The starting design is a nanobody that sits against aspartate carbamoyltransferase from Sphingomonas sp. 28-62-11, mainly through its CDR3 loop. Every pose and effect described here comes from a computed structure, with nothing measured.

Target sequence: MGFDLDRTLHTFAPKRDGGVLTVTSRDGDARQVESVRGHLEYQAKAFSGGDWANPVQIHGADMPGLAELMAARGKLTVTYRPIARGGKITFVTANTKINAALHQWFEAQNSDHGKHAGH

Starting nanobody: EVQLVESGGGLVQPGGSLRLSCAASGRTFSTRAMGWFRQAPGKGRELVASINWNGGSTYYPDSVEGRFTISRDNAKRMVYLQMNSLRAEDTAVYYCAAVAGRYSFFGFRYWGQGTQVTVSS

Structure prediction before any mutation:
């Protein structure tokens, strides 16, 4: 029912005013692409509404950057867009504390998924 | 790569108890959050317990809180689910699951093959 993470490429790229997350299917399988897009769209909507409950339920509240991100209501814009073979989540904030927290969260993701990232 | 094998399922009377075990192999077990899911016939998979990598944080949905306890033994690479005060609605296949990485955004991505729990008179 979900997608196979081992068959994806993903990047968590920090930016000056936010960050960009991409996930694409290596092989372009239509079911995998649809599953990736559904997951990304769902998570972007949750984050946009200030809802980070899923990461807390799985990992606990001490995930790097999470406390500031949970408190970021109204100061962090989160949008989803489909791309070729996958999806993209764009995070935008003018708040330097929230941006730093986002980059900490991105670094934690990159450390977990570095071997699946594009070269 | 993580391989997960569940055991301890079976038939039990209402009000009874069972303890499920999950043996994990592969790299980085001790850095992964773990969970138990269940799936009753005709229904989707439901998270019933999760535990972070060091056991310091656990989560239970309302339907099982107070009755189920997740625990882990990182030295033995084991995860357990103690199920007490079992009810007919707890009847399901129970799956052990592991996250993709310590803080992974992608959630639970490795699954065992499941063990059947049946609560019946």
């Amino acid at each position: 029912m979900g997608f196979d993470l081992d068959r994806t490429l993903h990047t968590f790229a920090p930016k000056r005013d936010g960050g960009v997350l991409t996930v694409t299917s290596r092989d372009g399988d239509a079911r995998q692409v649809e599953s990736v897009r559904g997951h990304l769209e769902y998570q972007a909507k949750a984050f946009s509404g200030g809802d980070w409950a899923n990461p807390v339920q799985i990992h606990g509240a001490d995930m790097p950057g999470l406390a500031e991100l949970m408190a970021a209501r109204g100061k962090l814009t989160v949008t989803y867009r489909p791309i070729a073979r996958g999806g993209k989540i764009t995070f935008v904030t003018a708040n330097t504390k929230i941006n730093a927290a986002l980059h900490q969260w991105f670094e934690a993701q990159n450390s977990d998924h570095g071997k699946h990232a594009g070269h | 790569e993580v391989q997960l094998v569940e055991s301890g399922g079976g038939l039990v009377q209402p009000g009874g108890s069972l303890r499920l075990s999950c043996a994990a192999s592969g790299r980085t077990f001790s850095t992964r959050a773990m969970g138990w899911f269940r799936q009753a016939p005709g229904k989707g998979r439901e998270l019933v317990a999760s535990i972070n990598w060091n056991g310091g944080s656990t989560y239970y949905p309302d339907s099982v809180e107070g009755r189920f306890t997740i625990s882990r033994d990182n030295a033995k690479r084991m995860v357990y689910l103690q199920m007490n005060s079992l009810r007919a609605e707890d009847t399901a296949v129970y799956y052990c699951a592991a996250v993709a990485g310590r803080y992974s955004f992608f959630g639970f991505r490795y699954w065992g093959q499941g063990t059947q729990v049946t609560v019946s008179s």

Numbering runs sequentially along each chain, without an antibody scheme. In CDR3, Phe105 and Phe106 lie among the target's Phe12, Leu21, Val23 and their neighbours, while the backbone of residues 102–104 hydrogen-bonds to the target's His59, Gln109 and Asp112. CDR1 and CDR2 meet the target's Gln57–His59 stretch. Each trial makes substitutions in the parent sequence, the best nanobody so far.

## Trial 1: Tyr103 and Phe105

Q: In CDR3, Tyr103 rests on the target's Met63, Pro64 and Ala108, and Phe105 reaches its Phe12, Leu21, Phe47 and Trp105. Does Y103W + F105T raise, lower or preserve predicted binding?

A: It raises it, and this becomes the parent sequence. The pose shifts. Trp103 adds side-chain contact with the target's His59, while Thr105 leaves the hydrophobic cluster to touch the target's Pro55 and hydrogen-bond to its Gln109. The loop may sit better this way, though neither substitution can claim the credit alone.

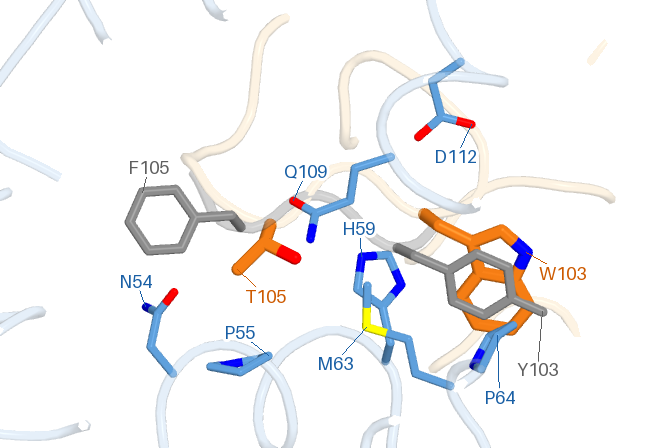
Y103W + F105T near the target's Pro55, His59, Met63 and Gln109, with old side chains gray, new ones orange and target residues blue. Here and below, any dashes link polar atoms that lie close in one sampled model; the text counts only contacts that most of the models share.

## Trial 2: Trp103, Ser104 and Thr105

Q: Trp103 and Ser104 hydrogen-bond to the target's His59 and Asp112, and Thr105 to its Gln109. Would W103L + S104L + T105F change predicted binding?

A: Yes, it is far weaker, and the variant is dropped. No reliable pose emerges. Losing both hydroxyls and the broad indole ring may unsettle the loop.

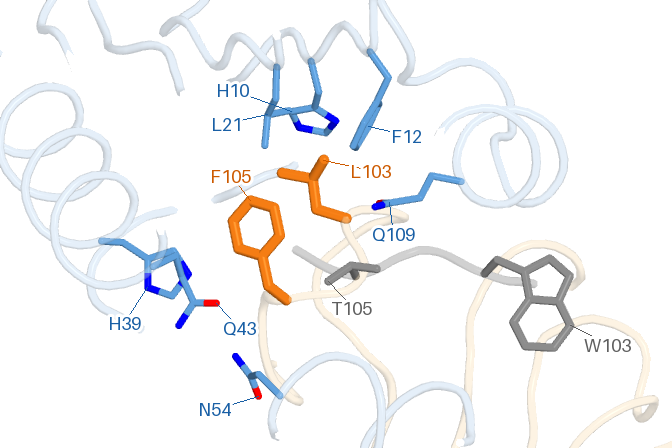
W103L and T105F with the target's Phe12, Leu21, His39 and Gln109.

## Trial 3: Phe108

Q: CDR3's Phe108 leans on the target's Ile58. Would you keep or drop F108H?

A: Keep it; predicted binding improves, giving a new parent sequence. His108 only grazes the target's Phe3, and Ser104 loses a backbone hydrogen bond to the target's Asp112. The contacts do not explain the gain.

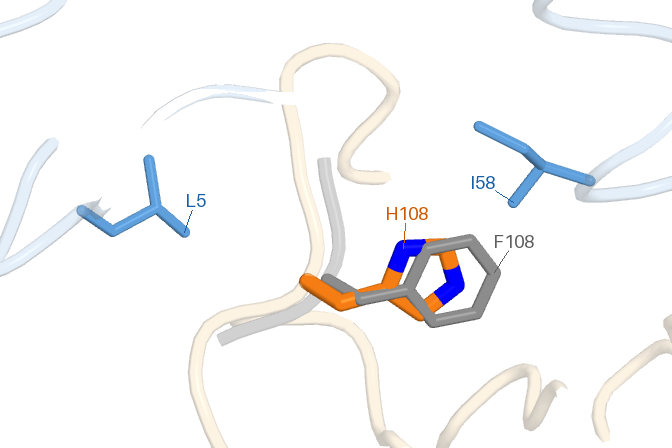
F108H with the target's Leu5 and Ile58.

## Trial 4: Ser57, His108 and Arg109

Q: CDR2's Ser57 brushes the target's His59 and Gly60, His108 skims its Phe3, and Arg109 bonds to its Asp6 and His116. Is the predicted effect of S57N + H108F + R109Q on affinity positive, negative or null?

A: Negative, so the parent sequence stays. Asn57 touches the target's Gly60, Phe108 regains its Ile58, and the binder's Gln109 hydrogen-bonds to its Leu5 and Asp6. Arginine's salt bridge is gone, but undoing the previous gain at 108 could equally explain the loss.

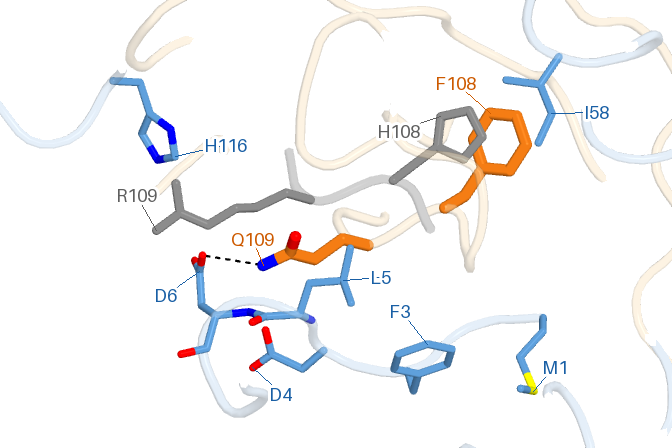
H108F and R109Q with the target's Leu5, Asp6, Ile58 and His116.

## Trial 5: Arg102 and Thr105

Q: Arg102's backbone bonds to the target's Asp112, and Thr105 nestles against its Pro55, Met63 and Gln109. Does R102Q + T105L raise, lower or preserve predicted binding?

A: It lowers it sharply, and the pair is discarded. The binder's placement becomes uncertain. Removing a positive charge near the target's aspartate, or the hydroxyl that bonds to its Gln109, could be responsible.

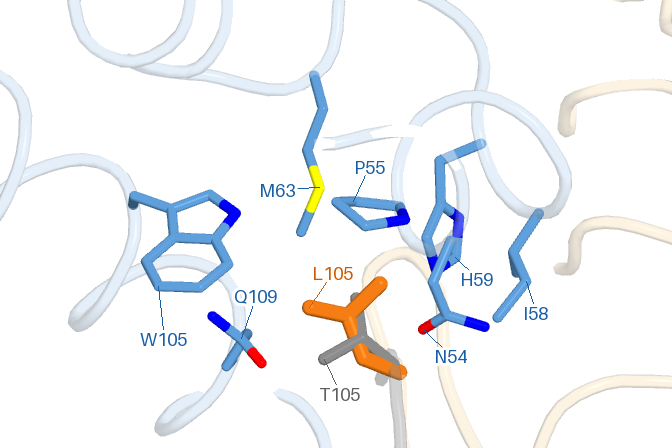
T105L with the target's Pro55, Met63 and Gln109.

## Trial 6: Ala33, Gly107 and Arg109

Q: CDR1's Ala33 touches the target's Ile58, Gly107 grazes its Phe3 and Leu5, and Arg109 pairs with its Asp6. Would A33P + G107P + R109Q change predicted binding?

A: Yes, it is far stronger, and all three enter the parent sequence. Pro33 spans the target's Ile58 and His59, Pro107 fits against its Gly2, Phe3 and His39, and the binder's Gln109 bonds to the target backbone at Phe3 and Leu5. Proline restricts backbone motion and may hold the loops in a suitable shape. R109Q also appeared in trial 4, so its own contribution is unclear.

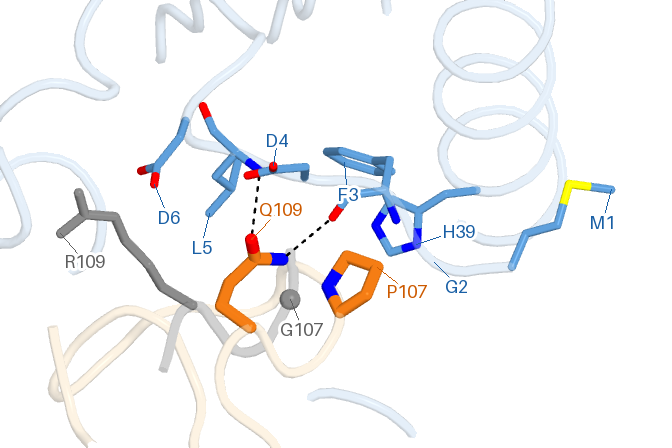
G107P and R109Q with the target's Gly2, Phe3, Leu5 and His39.

## Trial 7: Ser57

Q: Ser57 still only brushes the target's His59 and Gly60. Would you keep or drop S57N on its own?

A: Either way; predicted binding hardly shifts, and the parent sequence stands. Asn57 meets both residues more fully, while Thr105 loses the target's Asn54 and Pro55. Position 57 seems peripheral.

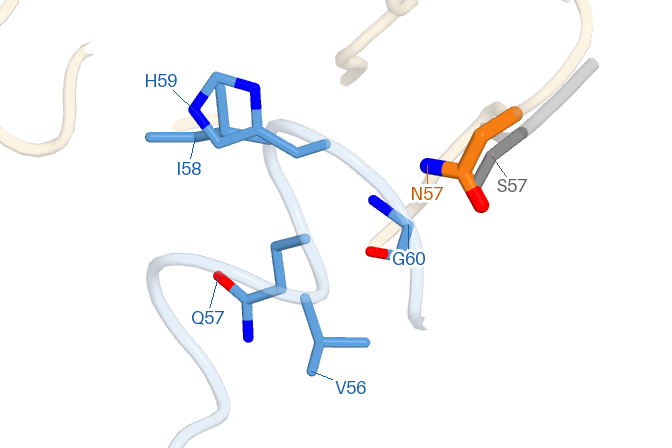
S57N with the target's His59 and Gly60.

## Trial 8: Asn52, Arg102 and Ser104

Q: CDR2's Asn52 lies against the target's His59, to which Arg102 and Ser104 make backbone hydrogen bonds. Is the predicted effect of N52K + R102P + S104R positive, negative or null?

A: Strongly negative, so none is retained. The complex has no dependable arrangement. Proline lacks a backbone NH, and long lysine and arginine side chains may crowd this hydrogen-bonded region.

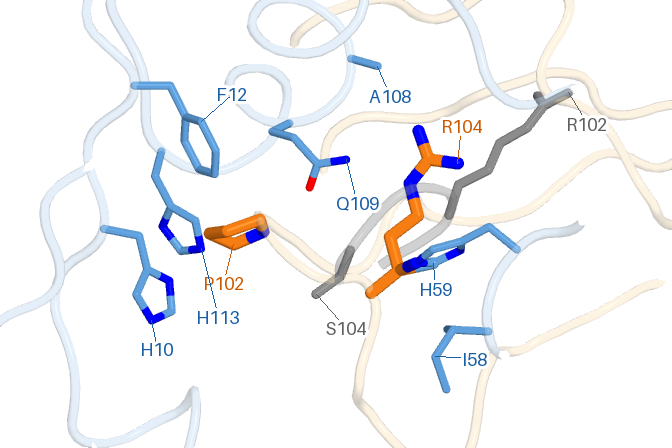
R102P and S104R with the target's His59, Gln109 and His113.

## Trial 9: His108

Q: His108 now has no lasting target contact. Does H108F raise, lower or preserve predicted binding?

A: It preserves it, and histidine stays. Phe108 recovers the target's Ile58, while Thr105 trades the target's Asn54 and Pro55 for its Trp105. Histidine's advantage in trial 3 apparently depends on the surrounding sequence.

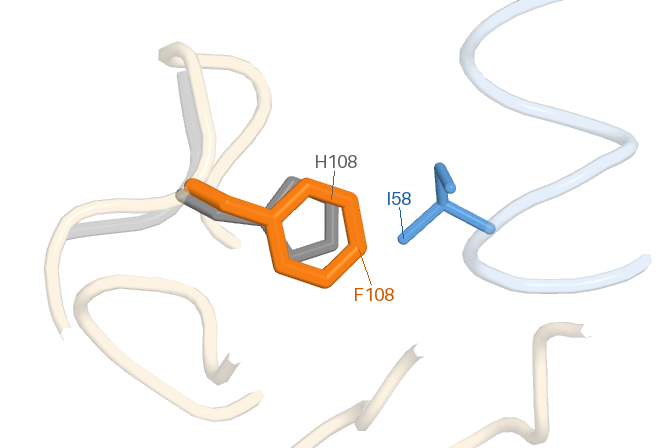
H108F beside the target's Ile58.

## Trial 10: Pro33, Ser50 and Phe106

Q: Pro33 covers the target's Ile58 and His59, CDR2's Ser50 bonds to its Gln57 backbone, and Phe106 sits among its Phe3, Leu5, His10, Phe12 and Val23. Would P33Y + S50D + F106H change predicted binding?

A: Yes, it is much weaker, and the variant is set aside. No trustworthy pose results. Added bulk at 33, charge at 50 and polarity in a largely hydrophobic pocket are all plausible causes.

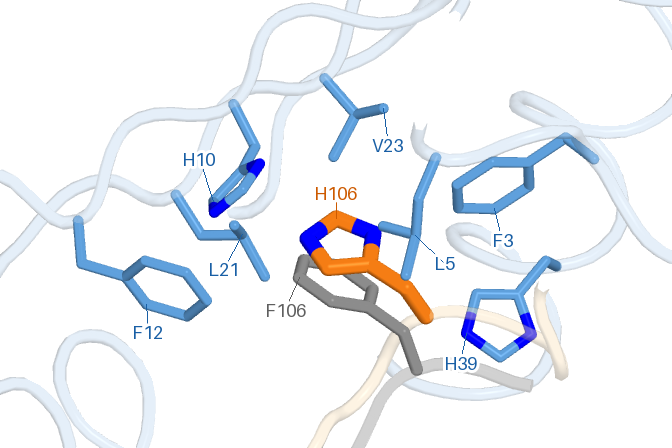
F106H among the target's Phe3, Leu5, His10, Phe12 and Val23.

## Trial 11: Pro107

Q: Pro107 tucks against the target's Gly2, Phe3 and His39. Would you keep or drop P107W?

A: Drop it; predicted binding suffers badly. The pose moves, with Trp107 against the target's His39 and Leu40. Thr105 loses the target's Asn54 and Pro55, and Phe106 loses its Leu5. The large ring probably displaces a loop that compact, rigid proline holds in place.

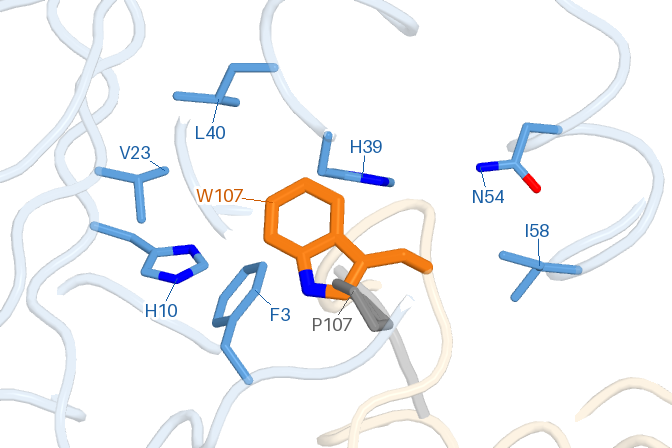
P107W with the target's Phe3, His39 and Leu40.

## Trial 12: Val99, Thr105 and Gln109

Q: In CDR3, Val99 skims the target's Ile58, Thr105 bonds to its Asn54 and Gln109, and the binder's own Gln109 reaches the target backbone at Phe3 and Leu5. Is the predicted effect of V99E + T105S + Q109S positive, negative or null?

A: Heavily negative, leaving the parent sequence unchanged. The binder cannot be placed with confidence. Glutamate brings charge near a hydrophobic residue, while the serines give up threonine's methyl and glutamine's reach; any of these might matter.

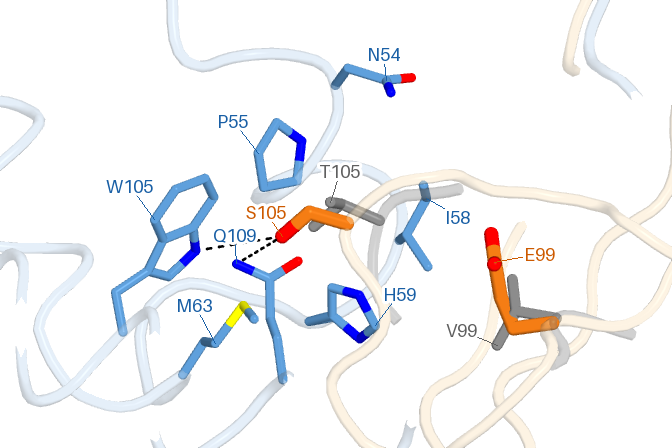
V99E and T105S with the target's Pro55, Ile58, Met63 and Gln109.

## Trial 13: Ser57 and Val99

Q: Ser57 and Val99 lightly touch the target's Ile58–Gly60 stretch. Does S57N + V99L raise, lower or preserve predicted binding?

A: It preserves it, and neither is adopted. Asn57 bonds to the target's Gln57 backbone and Leu99 remains marginal, while Pro33 and Asn52 lose their packing against this stretch. Gains and losses seem to cancel.

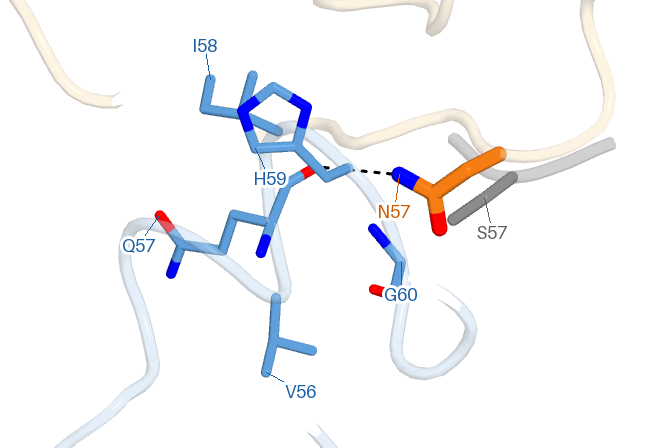
S57N with the target's Gln57, His59 and Gly60.

## Trial 14: Phe106

Q: Phe106 fills the pocket lined by the target's Phe3, Leu5, His10, Phe12 and Val23. Would F106Q change predicted binding?

A: Yes, it is far weaker, so phenylalanine remains. Gln106 gains a hydrogen bond to the target's His39 but no longer reaches its Phe12 or Val23. A polar bond appears to be poor compensation for a buried ring, which also fits trial 10.

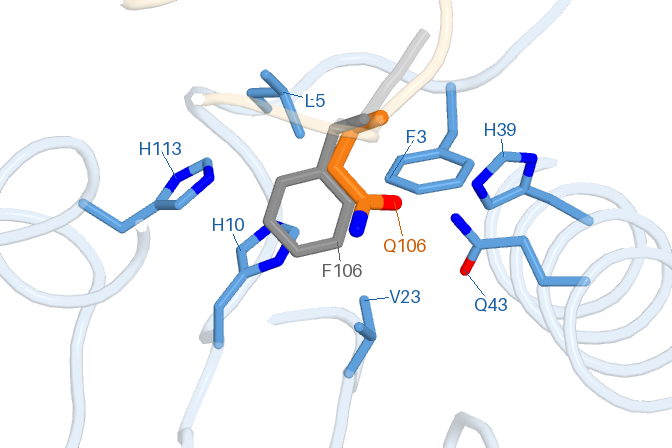
F106Q with the target's Phe3, Leu5, His10, Val23 and His39.

## Trial 15: Thr31, Tyr59 and Arg102

Q: CDR1's Thr31 has no persistent target contact, CDR2's Tyr59 rests on the target's Gln57, and Arg102's backbone bonds to its His59 and Asp112. Would you keep or drop T31I + Y59F + R102K?

A: Keep it; predicted binding improves, and the parent sequence takes all three. Ile31 stays clear of the target, Phe59 and Lys102 preserve the old contacts, and Asn52 gains a bond to the target's His59 backbone. That bond also appeared without benefit in trial 9, so the gain is largely unexplained.

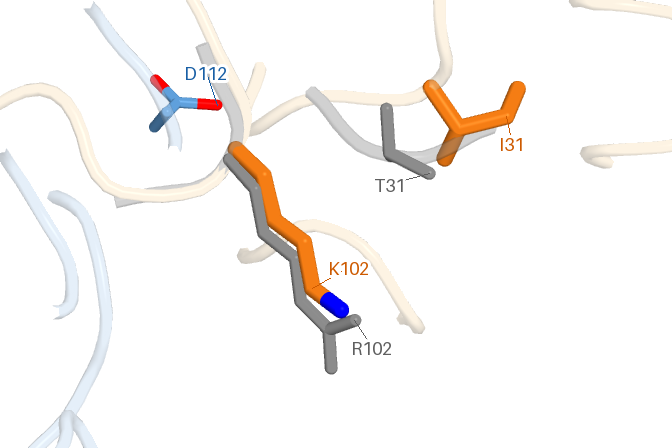
T31I and R102K, with the target's Asp112.

## Trial 16: Ala100 and Lys102

Q: CDR3's Ala100 just reaches the target's Leu5, and Lys102's backbone bonds to its His59 and Asp112. Is the predicted effect of A100Q + K102H positive, negative or null?

A: Strongly negative, and the pair is rejected. No convincing pose forms. As in trials 5 and 8, position 102 loses its positive charge, which may matter near the target's Asp112, though other substitutions always accompany that loss.

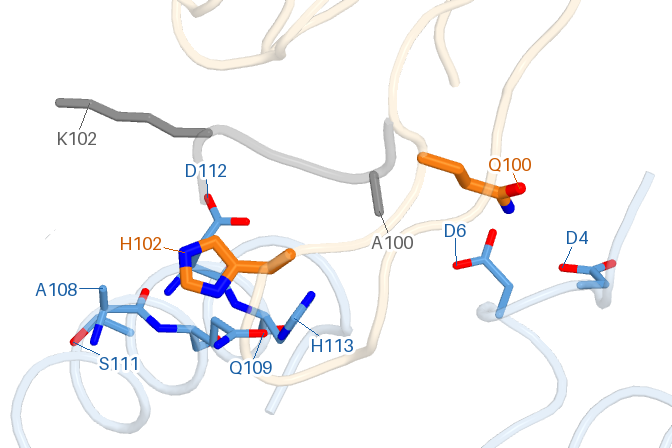
A100Q + K102H laid onto the parent's pose, with the target's Asp6, Asp112 and His113.

## Trial 17: Ser57 and Ala100

Q: Ser57 brushes the target's His59 and Gly60, and Ala100 its Leu5. Does S57Y + A100W raise, lower or preserve predicted binding?

A: It preserves it, so the parent sequence holds. Tyr57 spreads along the target's Val56–Gly60 stretch, and Trp100 reaches its Asp6, His10, His113 and His116. Asn52 loses its bond to the target's His59, and Pro107 its contact with the target's Gly2. Extra contact at the rim evidently need not help.

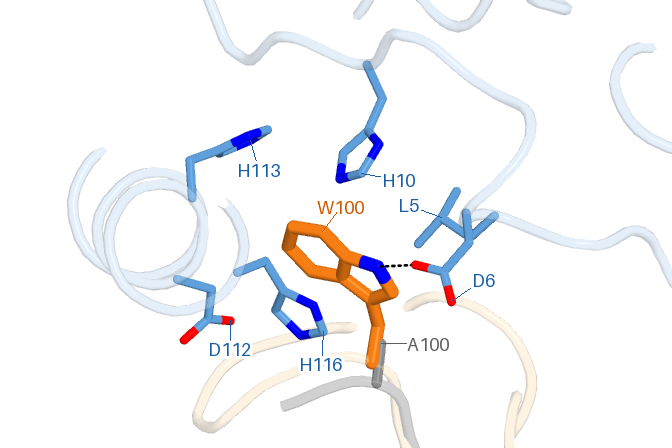
A100W with the target's Leu5, Asp6, His10, His113 and His116.

## What this target wants

The best design comes from trial 15 and carries T31I + A33P + Y59F + R102K + Y103W + F105T + G107P + F108H + R109Q. It is predicted to bind far better than the start, with a confidently modelled interface.

Final nanobody: EVQLVESGGGLVQPGGSLRLSCAASGRTFSIRPMGWFRQAPGKGRELVASINWNGGSTFYPDSVEGRFTISRDNAKRMVYLQMNSLRAEDTAVYYCAAVAGKWSTFPHQYWGQGTQVTVSS

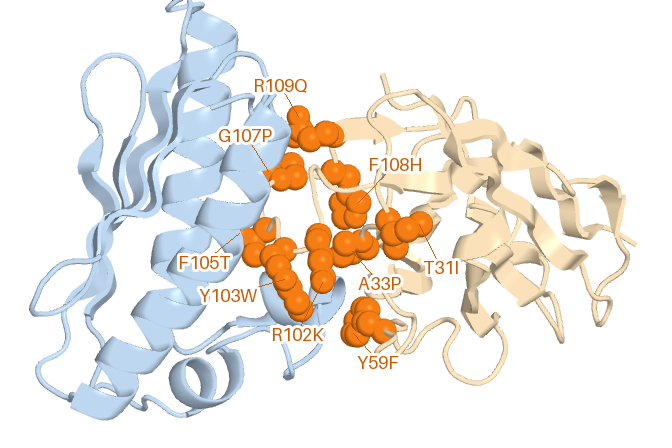
The final complex, with the target pale blue, the binder pale orange and side chains that differ from the start as orange spheres.

The predictions favor an interface carried by CDR3. The clearest preferences, each tested alone, are phenylalanine at 106 for the target's hydrophobic pocket and compact proline at 107 beside its Phe3 and His39.

Combined substitutions suggest lysine or arginine at 102, tryptophan at 103 over the target's Met63 and Pro64, and small serine at 104, with the backbone bonding to the target's His59 and Asp112. They also support threonine at 105 beside the target's Gln109, and glutamine at 109 against its N-terminal backbone. Pro33, Ser50, Asn52 and Phe59 supply a second foothold along the target's Gln57–His59.

The predictions argue against a polar residue at 106, bulk at 107 and, less certainly, losing the charge at 102 or replacing Thr105. Larger side chains at 57 and 100 add contacts without a predicted gain.